User: How does this minibinder sit on its target, a bacterial AcrR family transcriptional regulator?

Target: MTVRLSKQARREQLLEAAVTVVRTRGADGLTLVTLAEAAGVSRPIVYDHFGTRAGLLIELYRRLDERHKTAIERAVREAAPEVDDIARVVSAAYFACVREMPELAAVSAAVKGTPEMEAVQRELLDGYVELMAAALAPYSTLAPGALRLRCVGVLGAAEALAREDGGEAALTALIVGGIQ

Starting design: SSEEKERARKRVEKQFSRLEKAARKNRRMRRIIRKARRIFRRQKRNVEDKYLSVLVKGYAQLFEIIERRLR

Predicted starting complex, target first:
């Protein structure tokens, strides 16, 4: 039974199927062919949306990154209006994403080293910097440019702490102290 | 532009005034609002054009949080 979808809805269907393929077969198992099979669509449809395997992996990376950013944005909206709580919920959302979305790292590794992927990663990092700087701005007397640089440092620390015991609490403390 | 920056600053100040009135029976929220307003007034004196949208978004998020807590 085939559901007819708009091009945008079809693209979302394909990206969700791609997540499942990565979870079950690893990022190496994701190809235009295996995606078409998993999604129940023709290969020309997948080719039309993504072009190449690298294009597919990059668009999947963007999708997974958007989920992560959305989770952080939701956590900020639900926090108490105090810097300690903002820092805690941001840290908790980051570490939950690391535990619950291992496919993000797998997809990144599979397309690593291409100039296109490096540009995308830089773009998305800048988005996280802006998200964090906005969330923390009402609690910091730093000039906005200085606050932004502190957020760049904190995000680097988050990557370093991602698999460390006590890393979530350490990241929380770094945020609170780093914006003073 | 200078006009867009001034309109954005006025909009944020109006929200602070509205929330301070709404919190007149909530001492904790009044303290939070007043502290954030002081921070905003310091920040707006030195904000470069490229950071203004970050500030506006940040204070909009704070106002949403405070409004929910005042219900």
């Amino acid at each position: 039974m085939t559901v007819r979808l708009s091009k945008q809805a079809r693209r979302e269907q394909l990206l969700e199927a791609a997540v499942t393929v990565v979870r079950t077969r690893g990022a190496d198992g994701l190809t235009l062919v295996t995606l078409a099979e998993a999604a129940g669509v023709s290969r020309p449809i997948v080719y039309d949306h993504f072009g190449t395997r690298a294009g597919l992996l990059i668009e999947l990376y963007r999708r997974l990154d958007e989920r992560h950013k959305t989770a952080i944005e939701r956590a900020v909206r639900e926090a108490a209006p105090e810097v300690d709580d903002i820092a805690r919920v941001v840290s908790a959302a980051y570490f939950a994403c690391v535990r619950e979305m291992p496919e993000l790292a797998a997809v990144s590794a599979a397309v690593k080293g291409t100039p296109e992927m490096e540009a995308v990663q830089r773009e998305l990092l800048d988005g996280y910097v802006e998200l964090m700087a906005a969330a923390l701005a009402p609690y910091s007397t730093l000039a906005p440019g200085a606050l932004r640089l502190r957020c760049v440092g904190v995000l680097g620390a988050a990557e370093a702490l991602a698999r460390e015991d006590g890393g979530e609490a350490a990241l929380t403390a770094l945020i609170v102290g780093g914006i003073q | 532009s200078s006009e867009e920056k001034e309109r954005a600053r006025k909009r944020v100040e109006k929200q602070f005034s509205r929330l301070e009135k709404a919190a007149r029976k909530n001492r904790r929220m009044r303290r939070i609002i007043r502290k954030a307003r002081r921070i905003f007034r310091r920040q707006k004196r030195n904000v470069e054009d490229k950071y203004l949208s970050v500030l506006v978004k940040g204070y909009a998020q704070l106002f949403e949080i405070i409004e929910r807590r005042l219900r």

Expert: Its second and third helices lie across the target's A79–E82 and P138–L142 loops and the neighbouring helices. Binder residues M29, I32, L62, I65 and I66 surround the target's P81, while V47, Y51 and L55 meet P144. All structures and binding outcomes here are computed, not measured.

Residues numbered up to 71 below are the binder's, and higher ones are the target's. The starting design is the reference until a variant outperforms it.

User: V54, in the third helix, rests against E130, A133 and A134. Tell me if V54W compromises binding.

Expert: Yes, predicted binding is badly compromised, and no reliable pose emerges. Tryptophan probably cannot fit where valine lies so close to the target's helix.

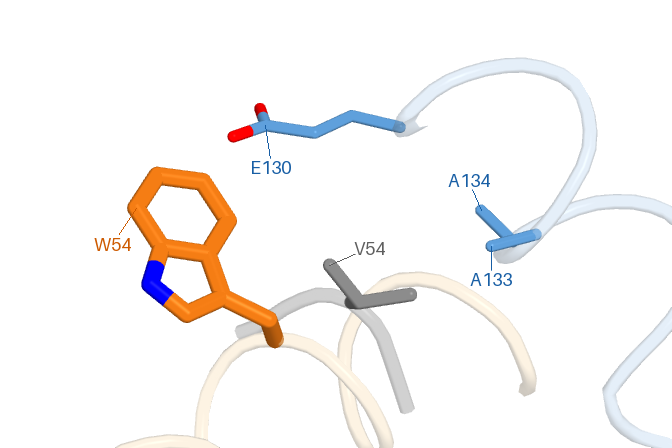
V54W overlaid on the reference pose near E130, A133 and A134, with the old side chain gray, the new one orange and target residues blue. These views use one predicted model apiece and draw its polar contacts as dashes; the text counts only contacts that most of the models share.

User: I65, in the same helix, touches R77, A80 and P81. Does I65L do anything to binding at all?

Expert: Yes, it strengthens predicted binding and becomes the reference. L65 touches R77 and P81, and R69 now reaches P81 too. Leucine branches farther from the backbone, which may suit both the helix and this surface.

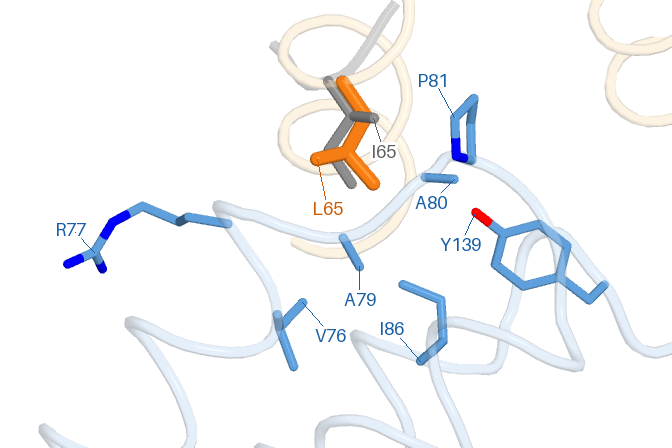
I65L beside target residues R77, A80 and P81.

User: Q43, in the second helix, hydrogen-bonds to the backbone of A137 and S140. Would swapping the reference for the Q43N variant improve our hit?

Expert: No, it is a large predicted setback, with no dependable pose. The shorter amide may struggle to reach those partners in this design.

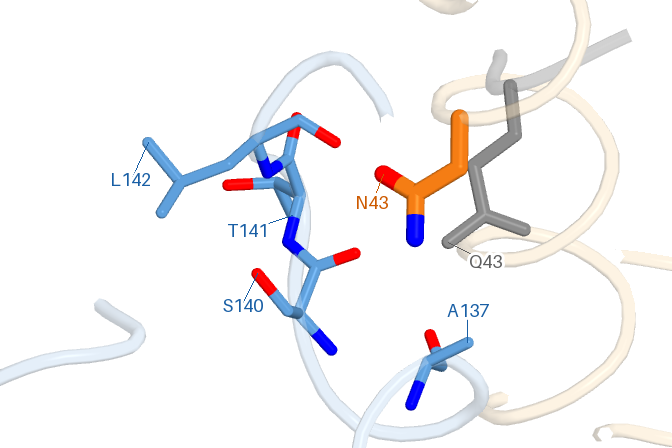
Q43N on the reference pose, near A137 and S140.

User: L65 lies against R77 and P81. Tell me if L65P compromises binding.

Expert: Yes, severely: the prediction finds no convincing complex. Proline lacks the backbone NH that a helix needs and likely distorts this one.

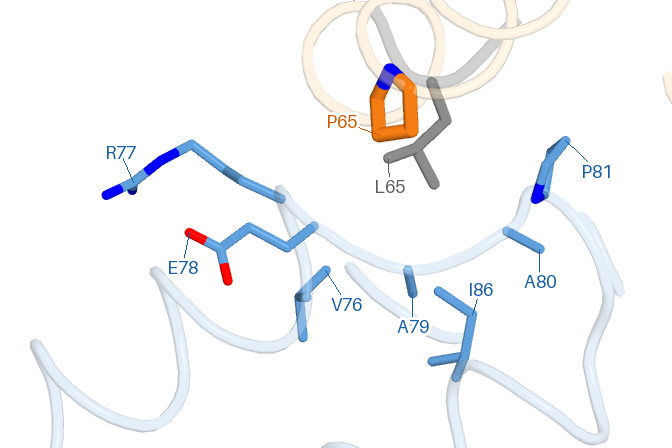
L65P superimposed on the reference pose by R77 and P81.

User: R69, near the third helix's end, hydrogen-bonds to the A79 backbone and touches A80 and P81. Does R69P affect binding at all?

Expert: Yes, predicted binding weakens sharply, and the placement is uncertain. Proline cannot supply arginine's reach or hydrogen bond, and may also disturb the helix.

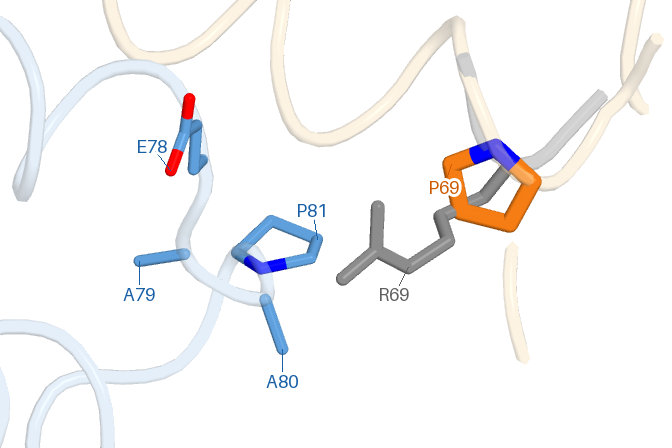
R69P on the reference pose, beside A79, A80 and P81.

User: Back to V54, against E130, A133 and A134. Would the V54F variant be an improvement?

Expert: No, a major predicted setback, again without a trustworthy pose. Both aromatic substitutions fare badly, suggesting little room here.

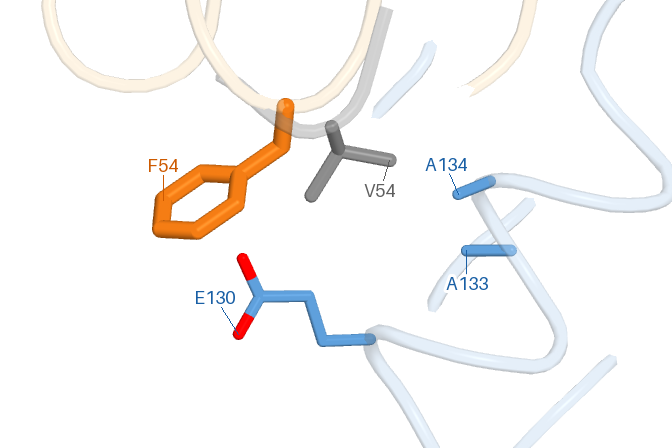
V54F overlaid on the reference pose at E130, A133 and A134.

User: I32, in the second helix, touches P81, and Y51, in the third, touches P144 and G145. Tell me if I32R/Y51E compromises binding.

Expert: It doesn't; it strengthens predicted binding, and both substitutions enter the reference. R32 touches P81 and E82 and hydrogen-bonds to the P81 backbone. E51 keeps the P144 contact, while K50 gains a salt bridge to E130. Arginine plausibly suits a loop with an exposed carbonyl and an acidic residue, but the trial cannot apportion credit.

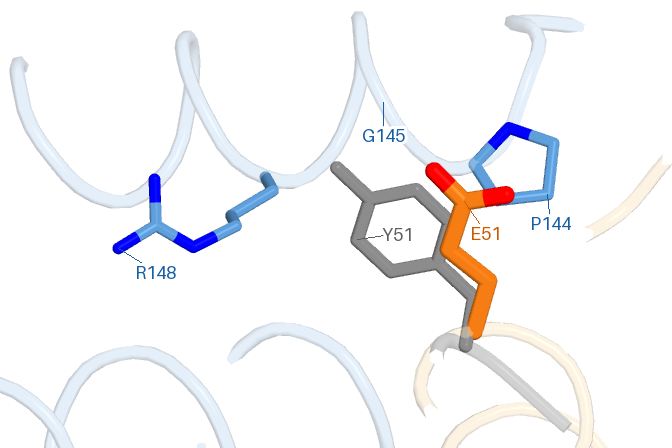
Y51E beside P144, G145 and R148.

User: Q43 still bonds to the backbone of A137 and S140. Does Q43N do anything to binding in this reference?

Expert: Not really, it is predicted to be neutral, so Q43 stays. N43 bonds to the backbone of S140 and L142 instead. A shorter amide can apparently find other partners, though the contacts don't explain why only this background tolerates it.

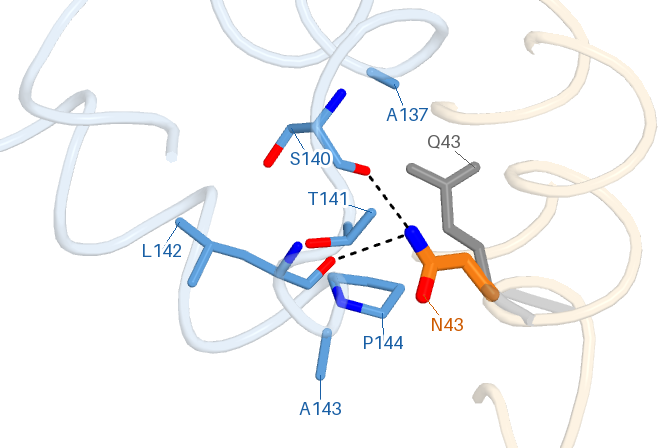
Q43N near A137, S140 and L142.

User: R32 engages P81 and E82, and V47, in the loop between the two helices, touches P144. Would R32I/V47L improve our hit?

Expert: No, it is a large predicted step back, with no reliable pose. Isoleucine cannot make arginine's hydrogen bond, and leucine may crowd P144; either could be responsible.

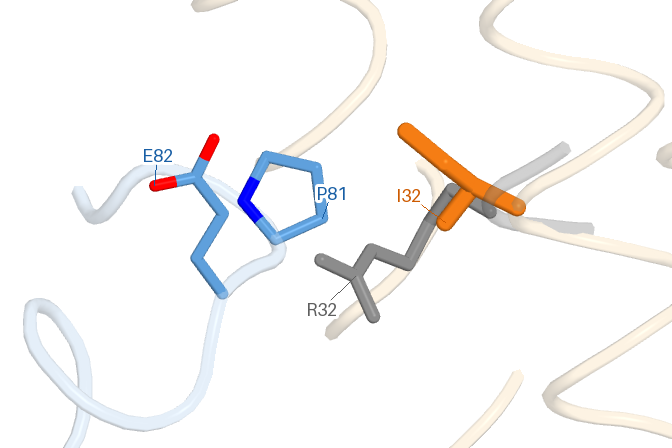
R32I on the reference pose, next to P81 and E82.

User: G58, in the third helix, only grazes A134 and P138. Tell me if G58R compromises binding.

Expert: Yes, predicted binding falls steeply, and no pose is convincing. Having no side chain probably lets glycine bring the helix close to the target, leaving no space for arginine.

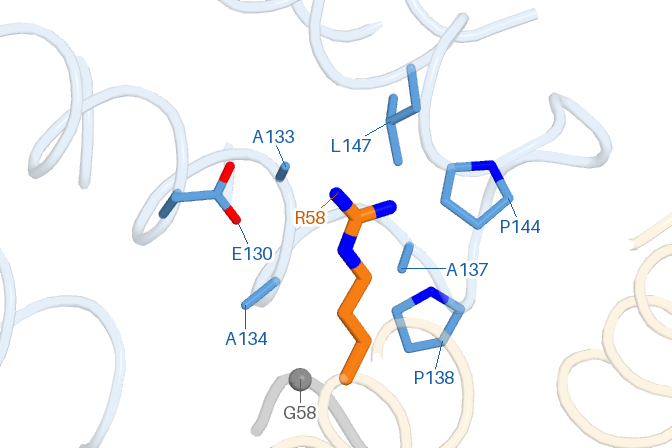
G58R among A133, A134, A137 and P138.

User: Nearby, L55 touches P144, while G58 brushes A134 and P138. Does L55V/G58V change binding at all?

Expert: Yes, the prediction is far weaker, with no settled placement. Even valine may be too big at 58, although shortening L55 could also contribute.

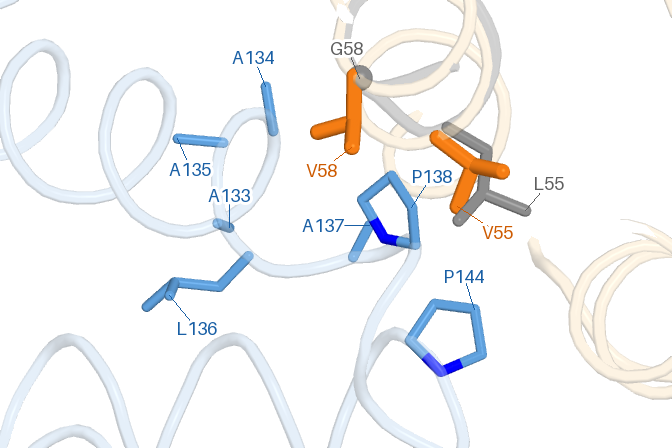
L55V/G58V overlaid on the reference pose near A134, P138 and P144.

User: Q43 bonds to the backbone of A137 and S140, and R68, in the third helix, to that of R77. Would Q43L/R68D be a better choice?

Expert: No, a large predicted setback. Neither new residue keeps a stable target contact. Neither side chain can donate a hydrogen bond to a backbone carbonyl, a likely cause, though their effects aren't separated.

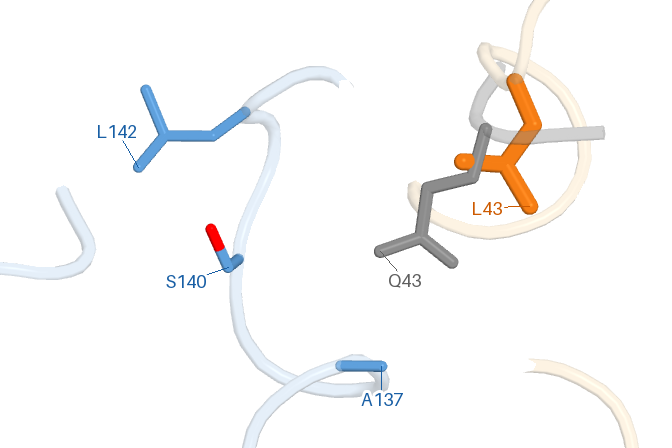
Q43L beside A137, S140 and L142.

User: K50, in the third helix, lies against E130 and forms a salt bridge with it. Tell me if K50H compromises binding.

Expert: No, predicted binding is intact, though no better, so K50 stays. H50 makes no lasting target contact, which suggests the salt bridge is dispensable.

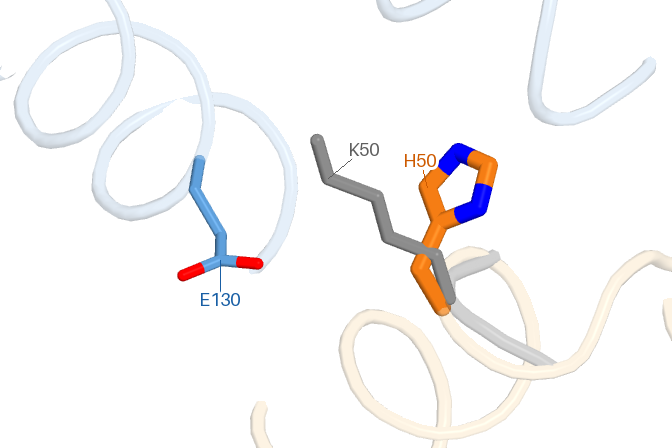
K50H near the target's E130.

User: I66, in the third helix, touches P81. Does I66Y do anything to binding?

Expert: Yes, it weakens predicted binding. Y66 still touches P81, but R32 loses its hydrogen bond there and L65 loses a contact with A79. The bulky ring may unsettle its neighbours.

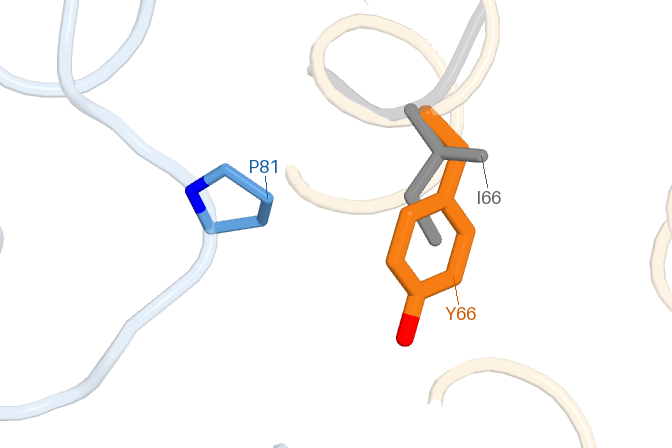
I66Y next to the target's P81.

User: K50 pairs with E130, and R69 lies against A80 and P81. Would swapping in K50M/R69Q improve our hit?

Expert: No, it is a predicted setback. M50 only skims P144, and Q69 retains just P81. Binder residues N46 and E48 gain contacts around A143–G145, but the R28–E82 salt bridge goes, as do the hydrogen bonds from R32 to P81 and Q43 to A137. Since K50H is tolerated, R69Q is the likelier cause, but it isn't tested alone.

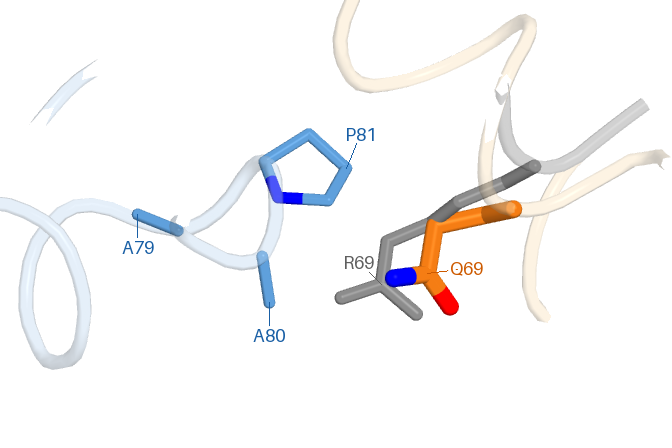
R69Q beside A79, A80 and P81.

User: E51 touches P144, and L65 meets R77, A79 and P81. Tell me if E51S/L65V compromises binding.

Expert: Yes, heavily, according to the prediction. S51 still touches P144, and V65 keeps R77 and P81 but not A79. There are even gains: R32 reaches Y139, E64 forms a salt bridge with R77, and R69 bonds to the E78 backbone. These contacts don't explain so large a drop.

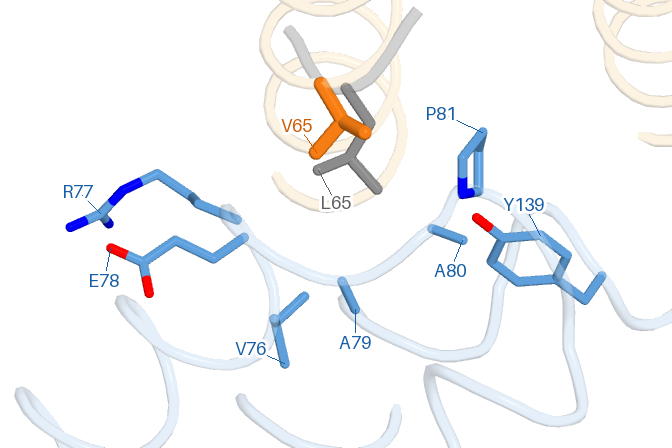
L65V among R77, A79 and P81.

User: R32 holds P81 and E82, and R69 touches A80 and P81. Does R32I/R69A do anything to binding?

Expert: Yes, predicted binding is much weaker. The binder adopts a different pose, with I32 against L161 and E164 and A69 making no consistent contact. Removing both arginines may release the P81 loop.

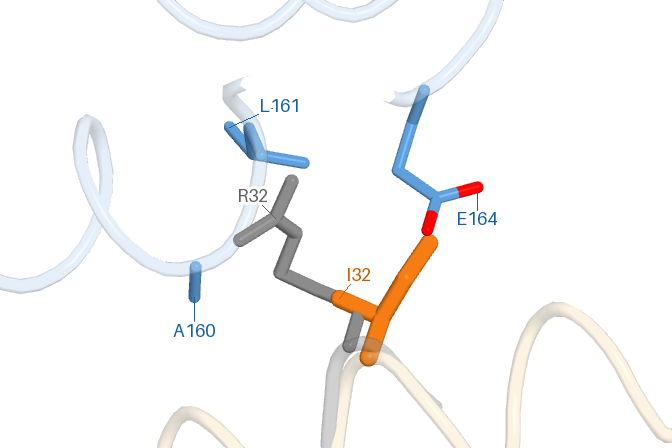
R32I near A160, L161 and E164, with the old binder laid onto the new pose.

User: Which design is best overall, and what does this target want from a binder?

Expert: The best is I32R/Y51E/I65L, which has a confidently modelled interface and better predicted binding than the start.

Final design: SSEEKERARKRVEKQFSRLEKAARKNRRMRRRIRKARRIFRRQKRNVEDKELSVLVKGYAQLFELIERRLR

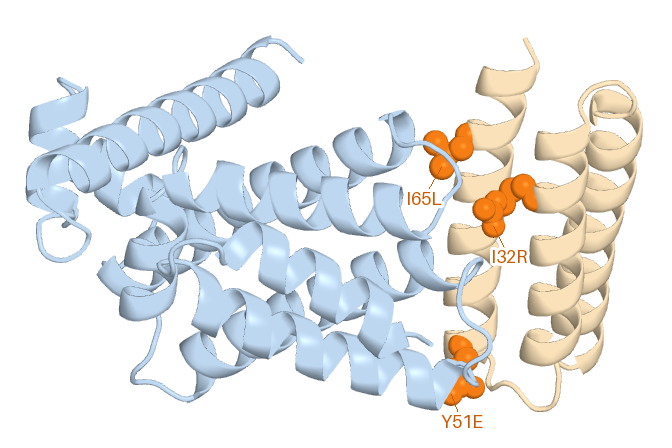
The final complex, with the target pale blue, the binder pale orange and side chains that differ from the start as orange spheres.

The predictions favor a nonpolar cradle for the target's P81, built from M29, L62, L65 and I66, with leucine preferred to isoleucine at 65. Arginines line its rim: R28 pairs with E82, R32 and R68 bond to the backbone, and R69 lies against A80 and P81.

Across the rest of the site, they favor small residues at 54 and 58, facing A134, and an amide at 43 for backbone hydrogen bonds, with glutamine the safer choice. I39 and Y59 cover P138, V47, E51 and L55 meet P144, and K57 pairs with E73, though these are untested or changed only alongside other substitutions. Position 50 appears more forgiving.

They disfavor aromatic rings at 54 and 66, bulk at 58, proline at 65 or 69, and combinations that strip arginines from around the P81 loop.